# Side-chain replacements in a minibinder for a Caulobacter DUF2147 protein

A phenylalanine on one strand of the target, ringed by hydrophobic side chains from the binder, is the landmark of this site. The target is a DUF2147 domain-containing protein from Caulobacter, and its partner is a 78-residue minibinder. All structures and binding effects described here come from computer modelling, and none is measured.

Target sequence: MIAGLALVAGLASSATATSEDVKGLWRTPTDGGSLVRLAPCGDGICGRIVNSPRLRIAPDQKDVHNRDVALRGRALRDLTFMKVRSTGPGTWGDGWVYNPEDGGTYKGVMELKPDGTLRLTGCIVRPFCKTQIWRRAQAD

Starting binder sequence: GFQFDLDDLSPEEIHDLIREFLKRQFGGWLDEDDEDYDFNPSDFKSKEDLKRAFSASPEKQRVYQAIKDFRKELKAQQ

The landmark is target Phe128, and around it sit binder Ile18, Leu22 and Phe26 from helix 1, Phe39 from the following loop, Phe54 from helix 2 and Val63 from helix 3. Binder Trp29 lies across the neighbouring target strands. Each design is made from, and compared with, the best one so far, called the incumbent. At first this is the starting binder.

Design 1. The p.Phe26Gln/p.Asp31Asn/p.Tyr37Gln/p.Phe39Val variant is expected to show much weaker binding than the incumbent. Binder Phe26 originally nestles among target Tyr106, Ile124 and Phe128, while binder Tyr37 and Phe39 rest on target Lys130 and Phe128, respectively. The variant cannot be placed reliably. Losing so much aromatic surface is a likelier cause than altering the peripheral binder Asp31.

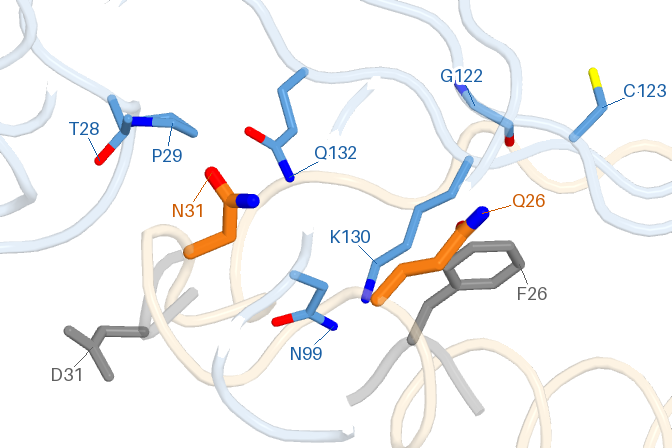
Binder p.Phe26Gln/p.Asp31Asn near target Pro29, Gly122 and Lys130, with old side chains gray, new ones orange and target residues blue. These views use one predicted model apiece and draw its polar contacts as dashes; the text counts only contacts that most of the models share.

Design 2. p.Ile18Trp/p.Phe39Ile is predicted to weaken binding greatly. Both original residues lean on target Phe128, and the variant has no dependable position on the target. Adding bulk in helix 1 while removing a ring from the loop may spoil the fit around that phenylalanine.

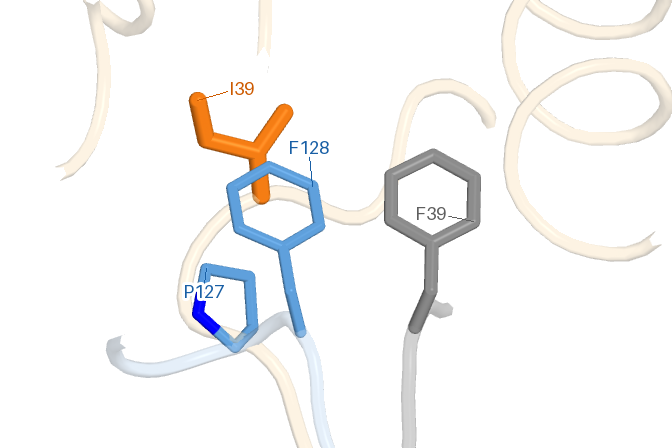
Binder p.Phe39Ile, laid onto the earlier design's pose, beside target Pro127 and Phe128.

Design 3. If p.Phe21Asp/p.Gln25Trp/p.Glu32Phe/p.Asp38His is introduced, binding is expected to weaken sharply. In the incumbent, binder Phe21 and Gln25 cover target Ile124, binder Glu32 meets target Pro29, and binder Asp38 forms a salt bridge with target Arg126. The new contacts are uncertain, but placing a charge near the isoleucine and removing one from beside the arginine could both hurt.

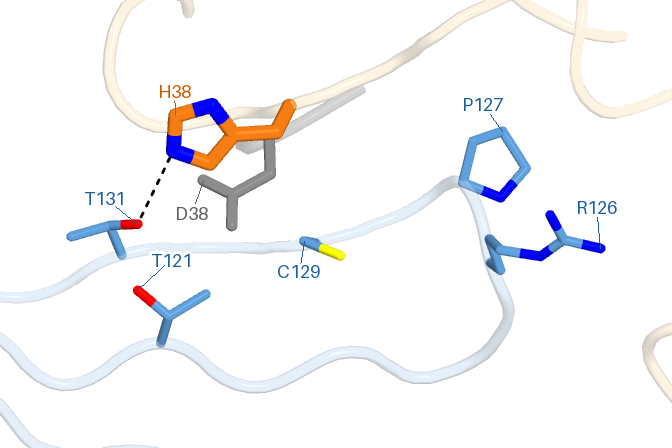
Binder p.Asp38His with target Arg126, Pro127 and Cys129.

Design 4. The p.Gly28Tyr/p.Asp38Gln/p.Glu59Trp/p.Val63Ile variant shows far weaker predicted binding than the incumbent. It removes the charges that pair binder Asp38 with target Arg126 and binder Glu59 with target Lys107. It also enlarges a loop glycine and the valine beside target Phe128. No trustworthy complex emerges, so lost charge and crowding remain equally plausible explanations.

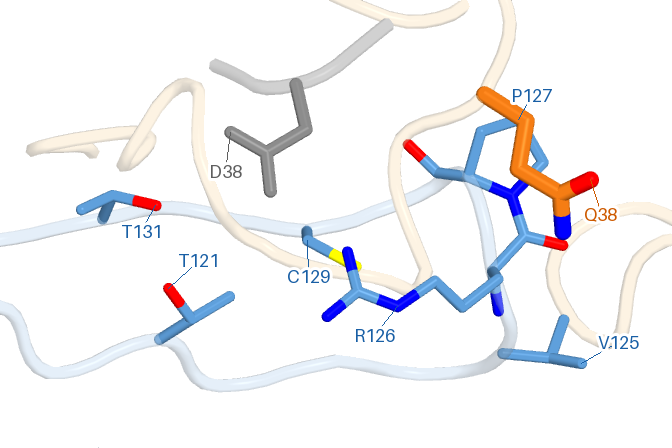
Binder p.Asp38Gln, superimposed on the earlier design's pose, near target Arg126 and Cys129.

Design 5. p.Gln25Leu/p.Trp29Gly/p.Glu32Phe/p.Asp38Trp severely weakens modelled binding. The indole of binder Trp29 normally spreads over a target patch that includes Val97, Leu120 and Gly122, which glycine cannot cover. The acidic partner of target Arg126 goes too. Either loss could explain why the model finds no convincing arrangement.

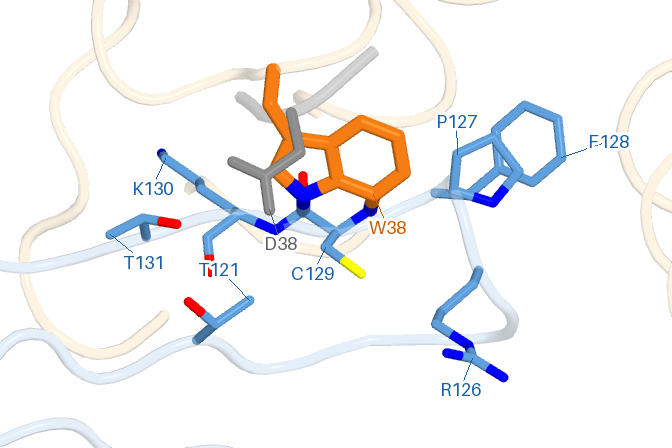
Binder p.Asp38Trp among target Arg126, Pro127, Phe128 and Cys129.

Design 6. If p.Phe54Trp is introduced alone, predicted binding falls steeply. Binder Phe54 reaches from helix 2 to target Phe128, and with tryptophan there the docking becomes uncertain. Being aromatic is evidently not enough, perhaps because the space fits a phenyl ring but not the larger indole.

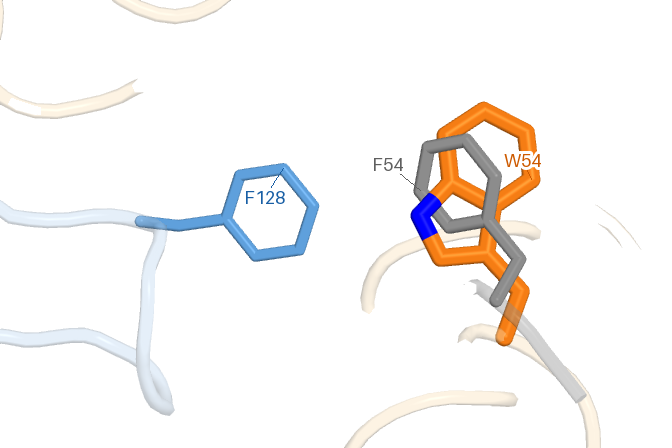
Binder p.Phe54Trp next to target Phe128.

Design 7. The p.Glu32Lys/p.Asp33Glu variant is expected to bind more weakly than the incumbent. In the binder's loop, Glu32 lies against target Pro29, and Asp33 only grazes target Lys130. The variant's placement is unresolved. Reversing a charge near a target lysine might be unfavourable, but these modest contacts offer no firm explanation.

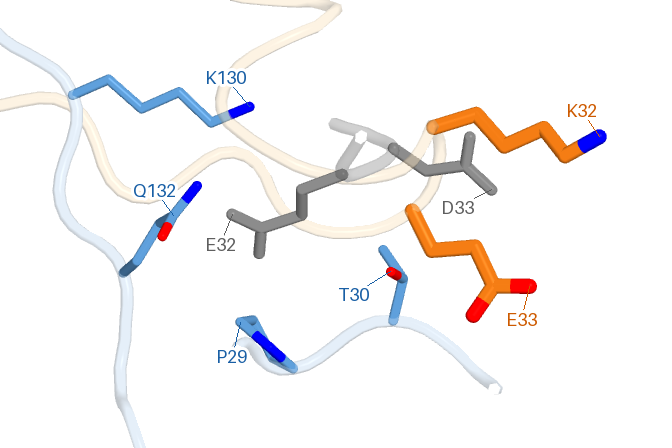
Binder p.Glu32Lys/p.Asp33Glu, laid onto the earlier design's pose, with target Pro29, Thr30 and Lys130.

Design 8. p.Leu30Thr/p.Phe54Ile is computed to weaken binding greatly. Binder Leu30 hardly reaches target Gln132, whereas binder Phe54 sits against target Phe128. No reliable new contacts can be read. Together with design 6, this suggests that shape matters at binder position 54, although the loop replacement may contribute.

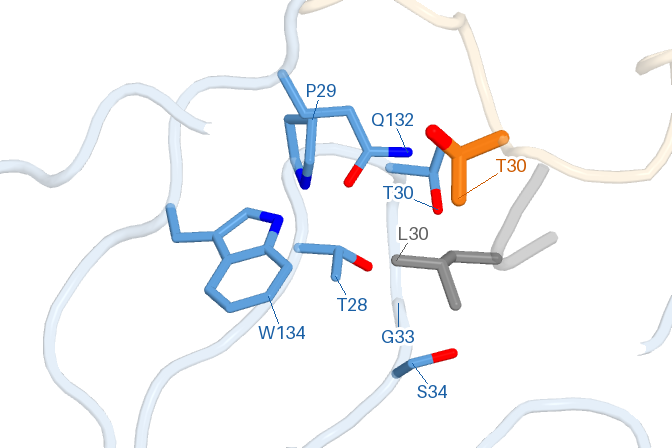
Binder p.Leu30Thr, superimposed on the earlier design's pose, near target Pro29, Thr30 and Gln132.

Design 9. If p.Glu35Phe/p.Asp38Glu is introduced, binding is predicted to weaken. Binder position 35, previously without a steady partner, now lies on target Lys130 and Gln132. Binder Glu38 keeps the salt bridge to target Arg126 and the backbone hydrogen bond to target Cys129, and also reaches target Pro127. These added contacts do not explain the decline.

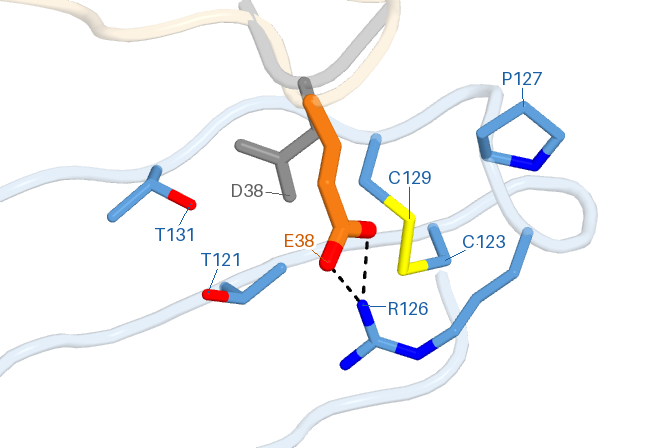
Binder p.Asp38Glu with target Cys123, Arg126, Pro127 and Cys129.

Design 10. The p.Asp38Glu/p.Ala53Leu variant is expected to show much stronger binding than the incumbent, and takes its place. Binder Ala53 has no steady contact, but leucine extends from helix 2 onto target Pro127 and Phe128. Binder Glu38 behaves as in design 9, while binder Ile18 and Phe21 ease away from the target. The leucine plausibly fills vacant hydrophobic space, though neither replacement is tested alone. Both are carried forward.

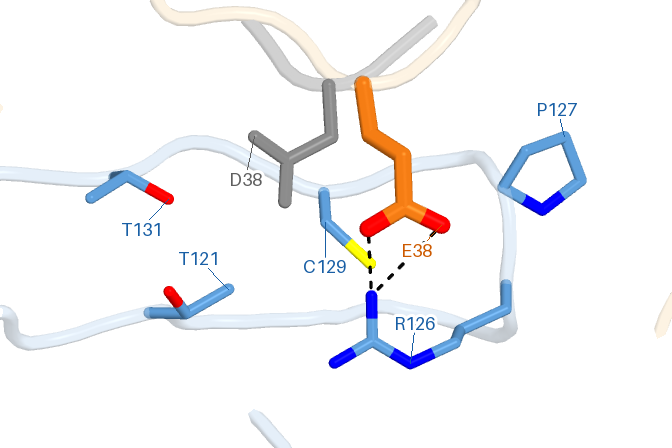
Binder p.Asp38Glu beside target Arg126, Pro127, Cys129 and Thr131.

Design 11. p.Asp36Thr/p.Glu38Tyr weakens predicted binding. Binder position 36 trades a backbone hydrogen bond with target Thr131 for a hydrogen bond to target Lys130. Binder Tyr38 merely brushes target Pro127 and Cys129, without the glutamate's salt bridge or backbone bond. The loop seems to lose its alignment along the target strand.

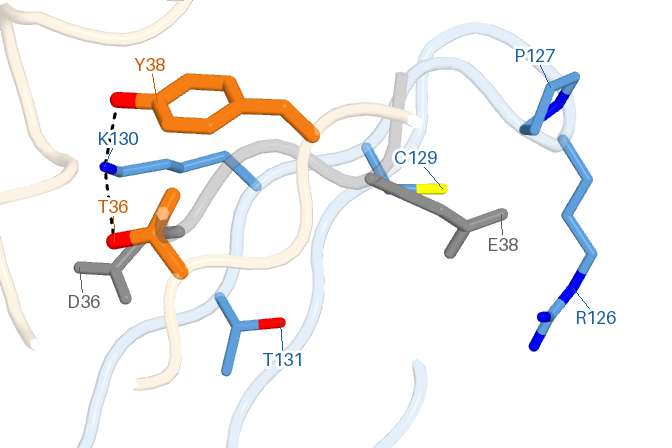
Binder p.Asp36Thr/p.Glu38Tyr with target Arg126, Cys129, Lys130 and Thr131.

Design 12. If p.Phe21Tyr is introduced, binding is expected to stay about the same. Either ring at this helix 1 position only skims target Ile124, so the added hydroxyl probably has little to gain or disturb. The incumbent stays.

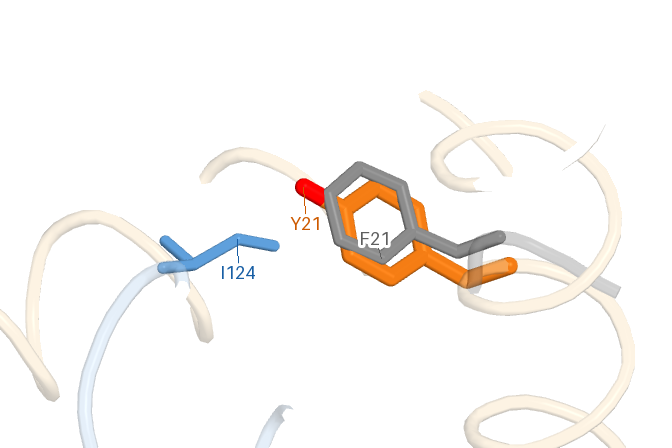
Binder p.Phe21Tyr near target Ile124.

Design 13. The p.Gln25Leu/p.Asp36Leu/p.Glu59Gly/p.Val63Phe variant shows far weaker modelled binding than the incumbent. Both leucines preserve the existing backbone hydrogen bonds, but binder Gly59 loses the salt bridge to target Lys107 and most contact with target Val125. Around target Phe128, binder Phe26 and Phe54 drop away as binder Ile18 and Phe39 move in. The bulkier binder Phe63 may force this rearrangement, compounding the lost charge pair.

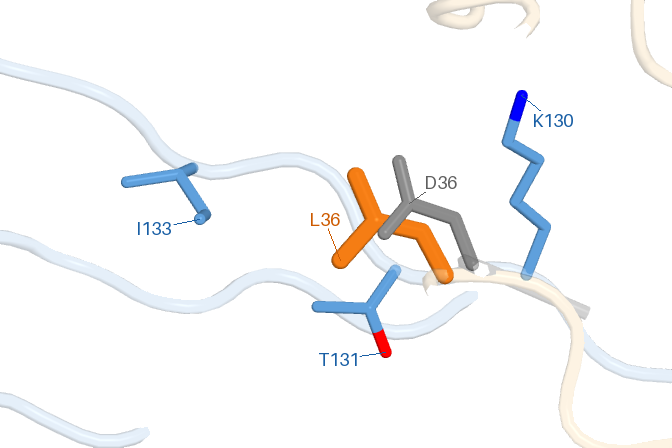
Binder p.Asp36Leu alongside target Lys130, Thr131 and Ile133.

Design 14. p.Val63Ala is predicted to weaken binding. Alanine in helix 3 still meets target Phe128, but binder Leu53 loses that ring while binder Ile18 and Phe39 gain it. Valine's extra methyl groups probably help hold the hydrophobic cluster in a better arrangement.

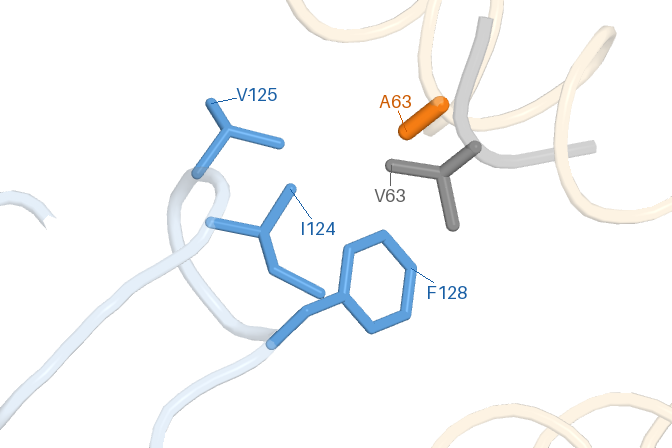
Binder p.Val63Ala with target Ile124, Val125 and Phe128.

Design 15. If p.Phe21Gly/p.Tyr37Glu/p.Glu59Trp/p.Lys60His is introduced, computed binding drops sharply. In the incumbent, binder Glu59 and Lys60 flank target Val125, with the glutamate also pairing with target Lys107, and binder Tyr37 lies along target Lys130. The variant has no well-defined placement. Disrupting these contacts may be responsible, and glycine could also destabilise helix 1.

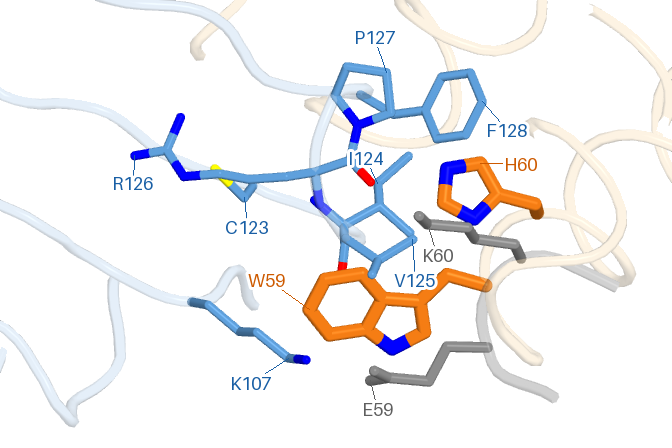
Binder p.Glu59Trp/p.Lys60His, laid onto the earlier design's pose, near target Lys107 and Val125.

Design 16. The p.Phe26Tyr/p.Tyr37Gln/p.Glu38Phe/p.Phe54Ser variant is expected to bind much more weakly than the incumbent. It adds a hydroxyl to the ring beside target Gly122, removes rings that meet target Lys130 and Phe128, and takes away the acid facing target Arg126. With no credible complex to inspect, the effect cannot be assigned to any one replacement.

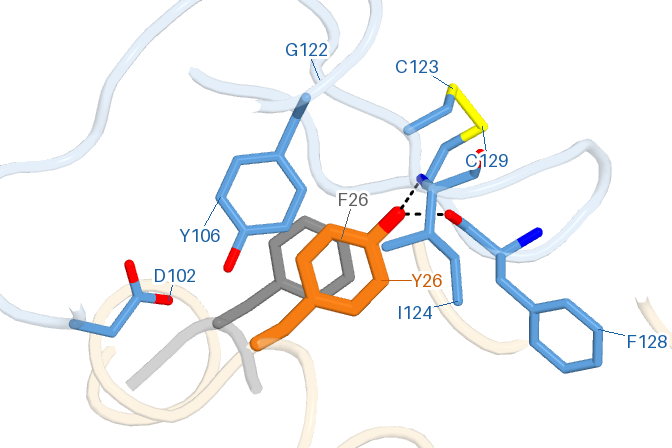
Binder p.Phe26Tyr among target Tyr106, Gly122, Ile124 and Phe128.

Design 17. p.Leu30Gly improves predicted binding, and this design becomes the incumbent. The leucine only grazes target Thr30, and glycine touches target Pro29 and Lys130 just as lightly. The gains appear nearby, in new hydrogen bonds from binder Trp29 to target Asp102 and from binder Tyr37 to target Lys130. Glycine permits backbone angles that other residues disfavour, which may let the loop seat these neighbours better.

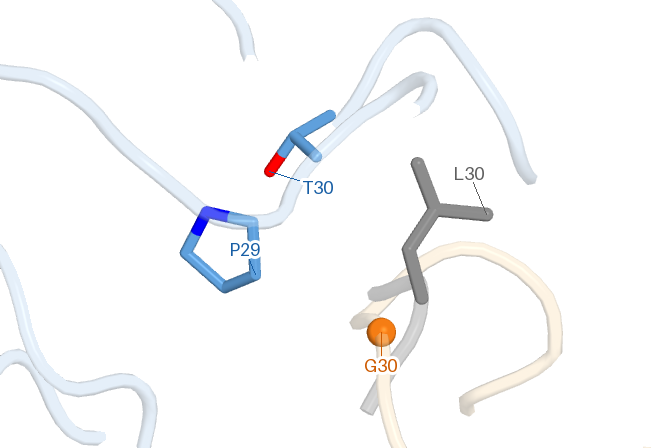
Binder p.Leu30Gly beside target Pro29 and Thr30.

Design 18. If p.Pro11Val/p.Phe26Tyr/p.Gly27Ser/p.Phe44Tyr is introduced, binding is predicted to improve, and all four replacements are kept. Binder Tyr26 retains most of the phenylalanine's packing and adds hydrogen bonds to the backbone of target Gly122, Ile124 and Phe128. Binder Val11 and Ser27 have no steady target contact, and binder Tyr44 loosens its contact with target Pro127. The hydroxyl of binder Tyr26 is an attractive explanation, though it is not isolated. Its presence here suggests that design 16 suffers from its other replacements.

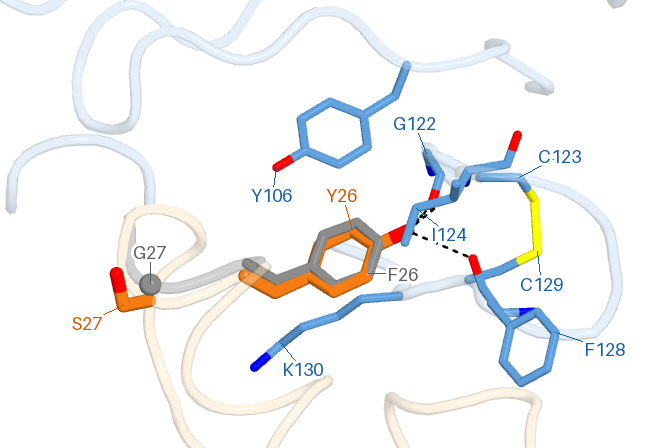
Binder p.Phe26Tyr/p.Gly27Ser with target Tyr106, Gly122, Ile124 and Phe128.

Design 18 is the best overall, with far stronger predicted binding than the starting binder. It carries p.Pro11Val/p.Phe26Tyr/p.Gly27Ser/p.Leu30Gly/p.Asp38Glu/p.Phe44Tyr/p.Ala53Leu.

Final binder sequence: GFQFDLDDLSVEEIHDLIREFLKRQYSGWGDEDDEDYEFNPSDYKSKEDLKRLFSASPEKQRVYQAIKDFRKELKAQQ

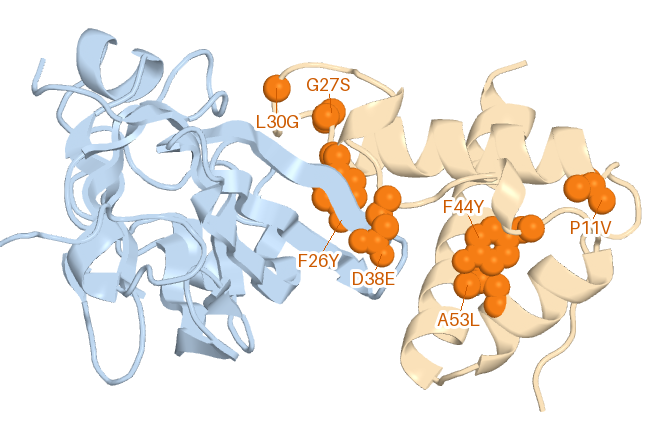
The whole final complex, with the target pale blue, the binder pale orange and side chains that differ from the start as orange spheres.

Against this target, the predictions favour a closely fitted hydrophobic pocket for target Phe128, built from binder Leu22, Leu53, Phe54 and Val63. Size matters in both directions: tryptophan at binder position 54 and alanine at 63 each lower predicted binding on their own. Over the adjacent strands, the favoured binder has aromatic residues that also form hydrogen bonds, Tyr26 and Trp29, followed by glycine at 30.

Around this core, the predictions favour acidic side chains opposite the target's basic ones, with binder Glu38 facing target Arg126 and binder Glu59 facing target Lys107. Binder Tyr37 engages target Lys130, and the loop backbone on either side bonds to target Pro127, Cys129 and Thr131. Binder position 21 accepts either phenylalanine or tyrosine. The changes to avoid are stripping the central aromatic rings, removing either salt bridge and pulling the loop off its strand, although the evidence for these comes from designs with several replacements at once.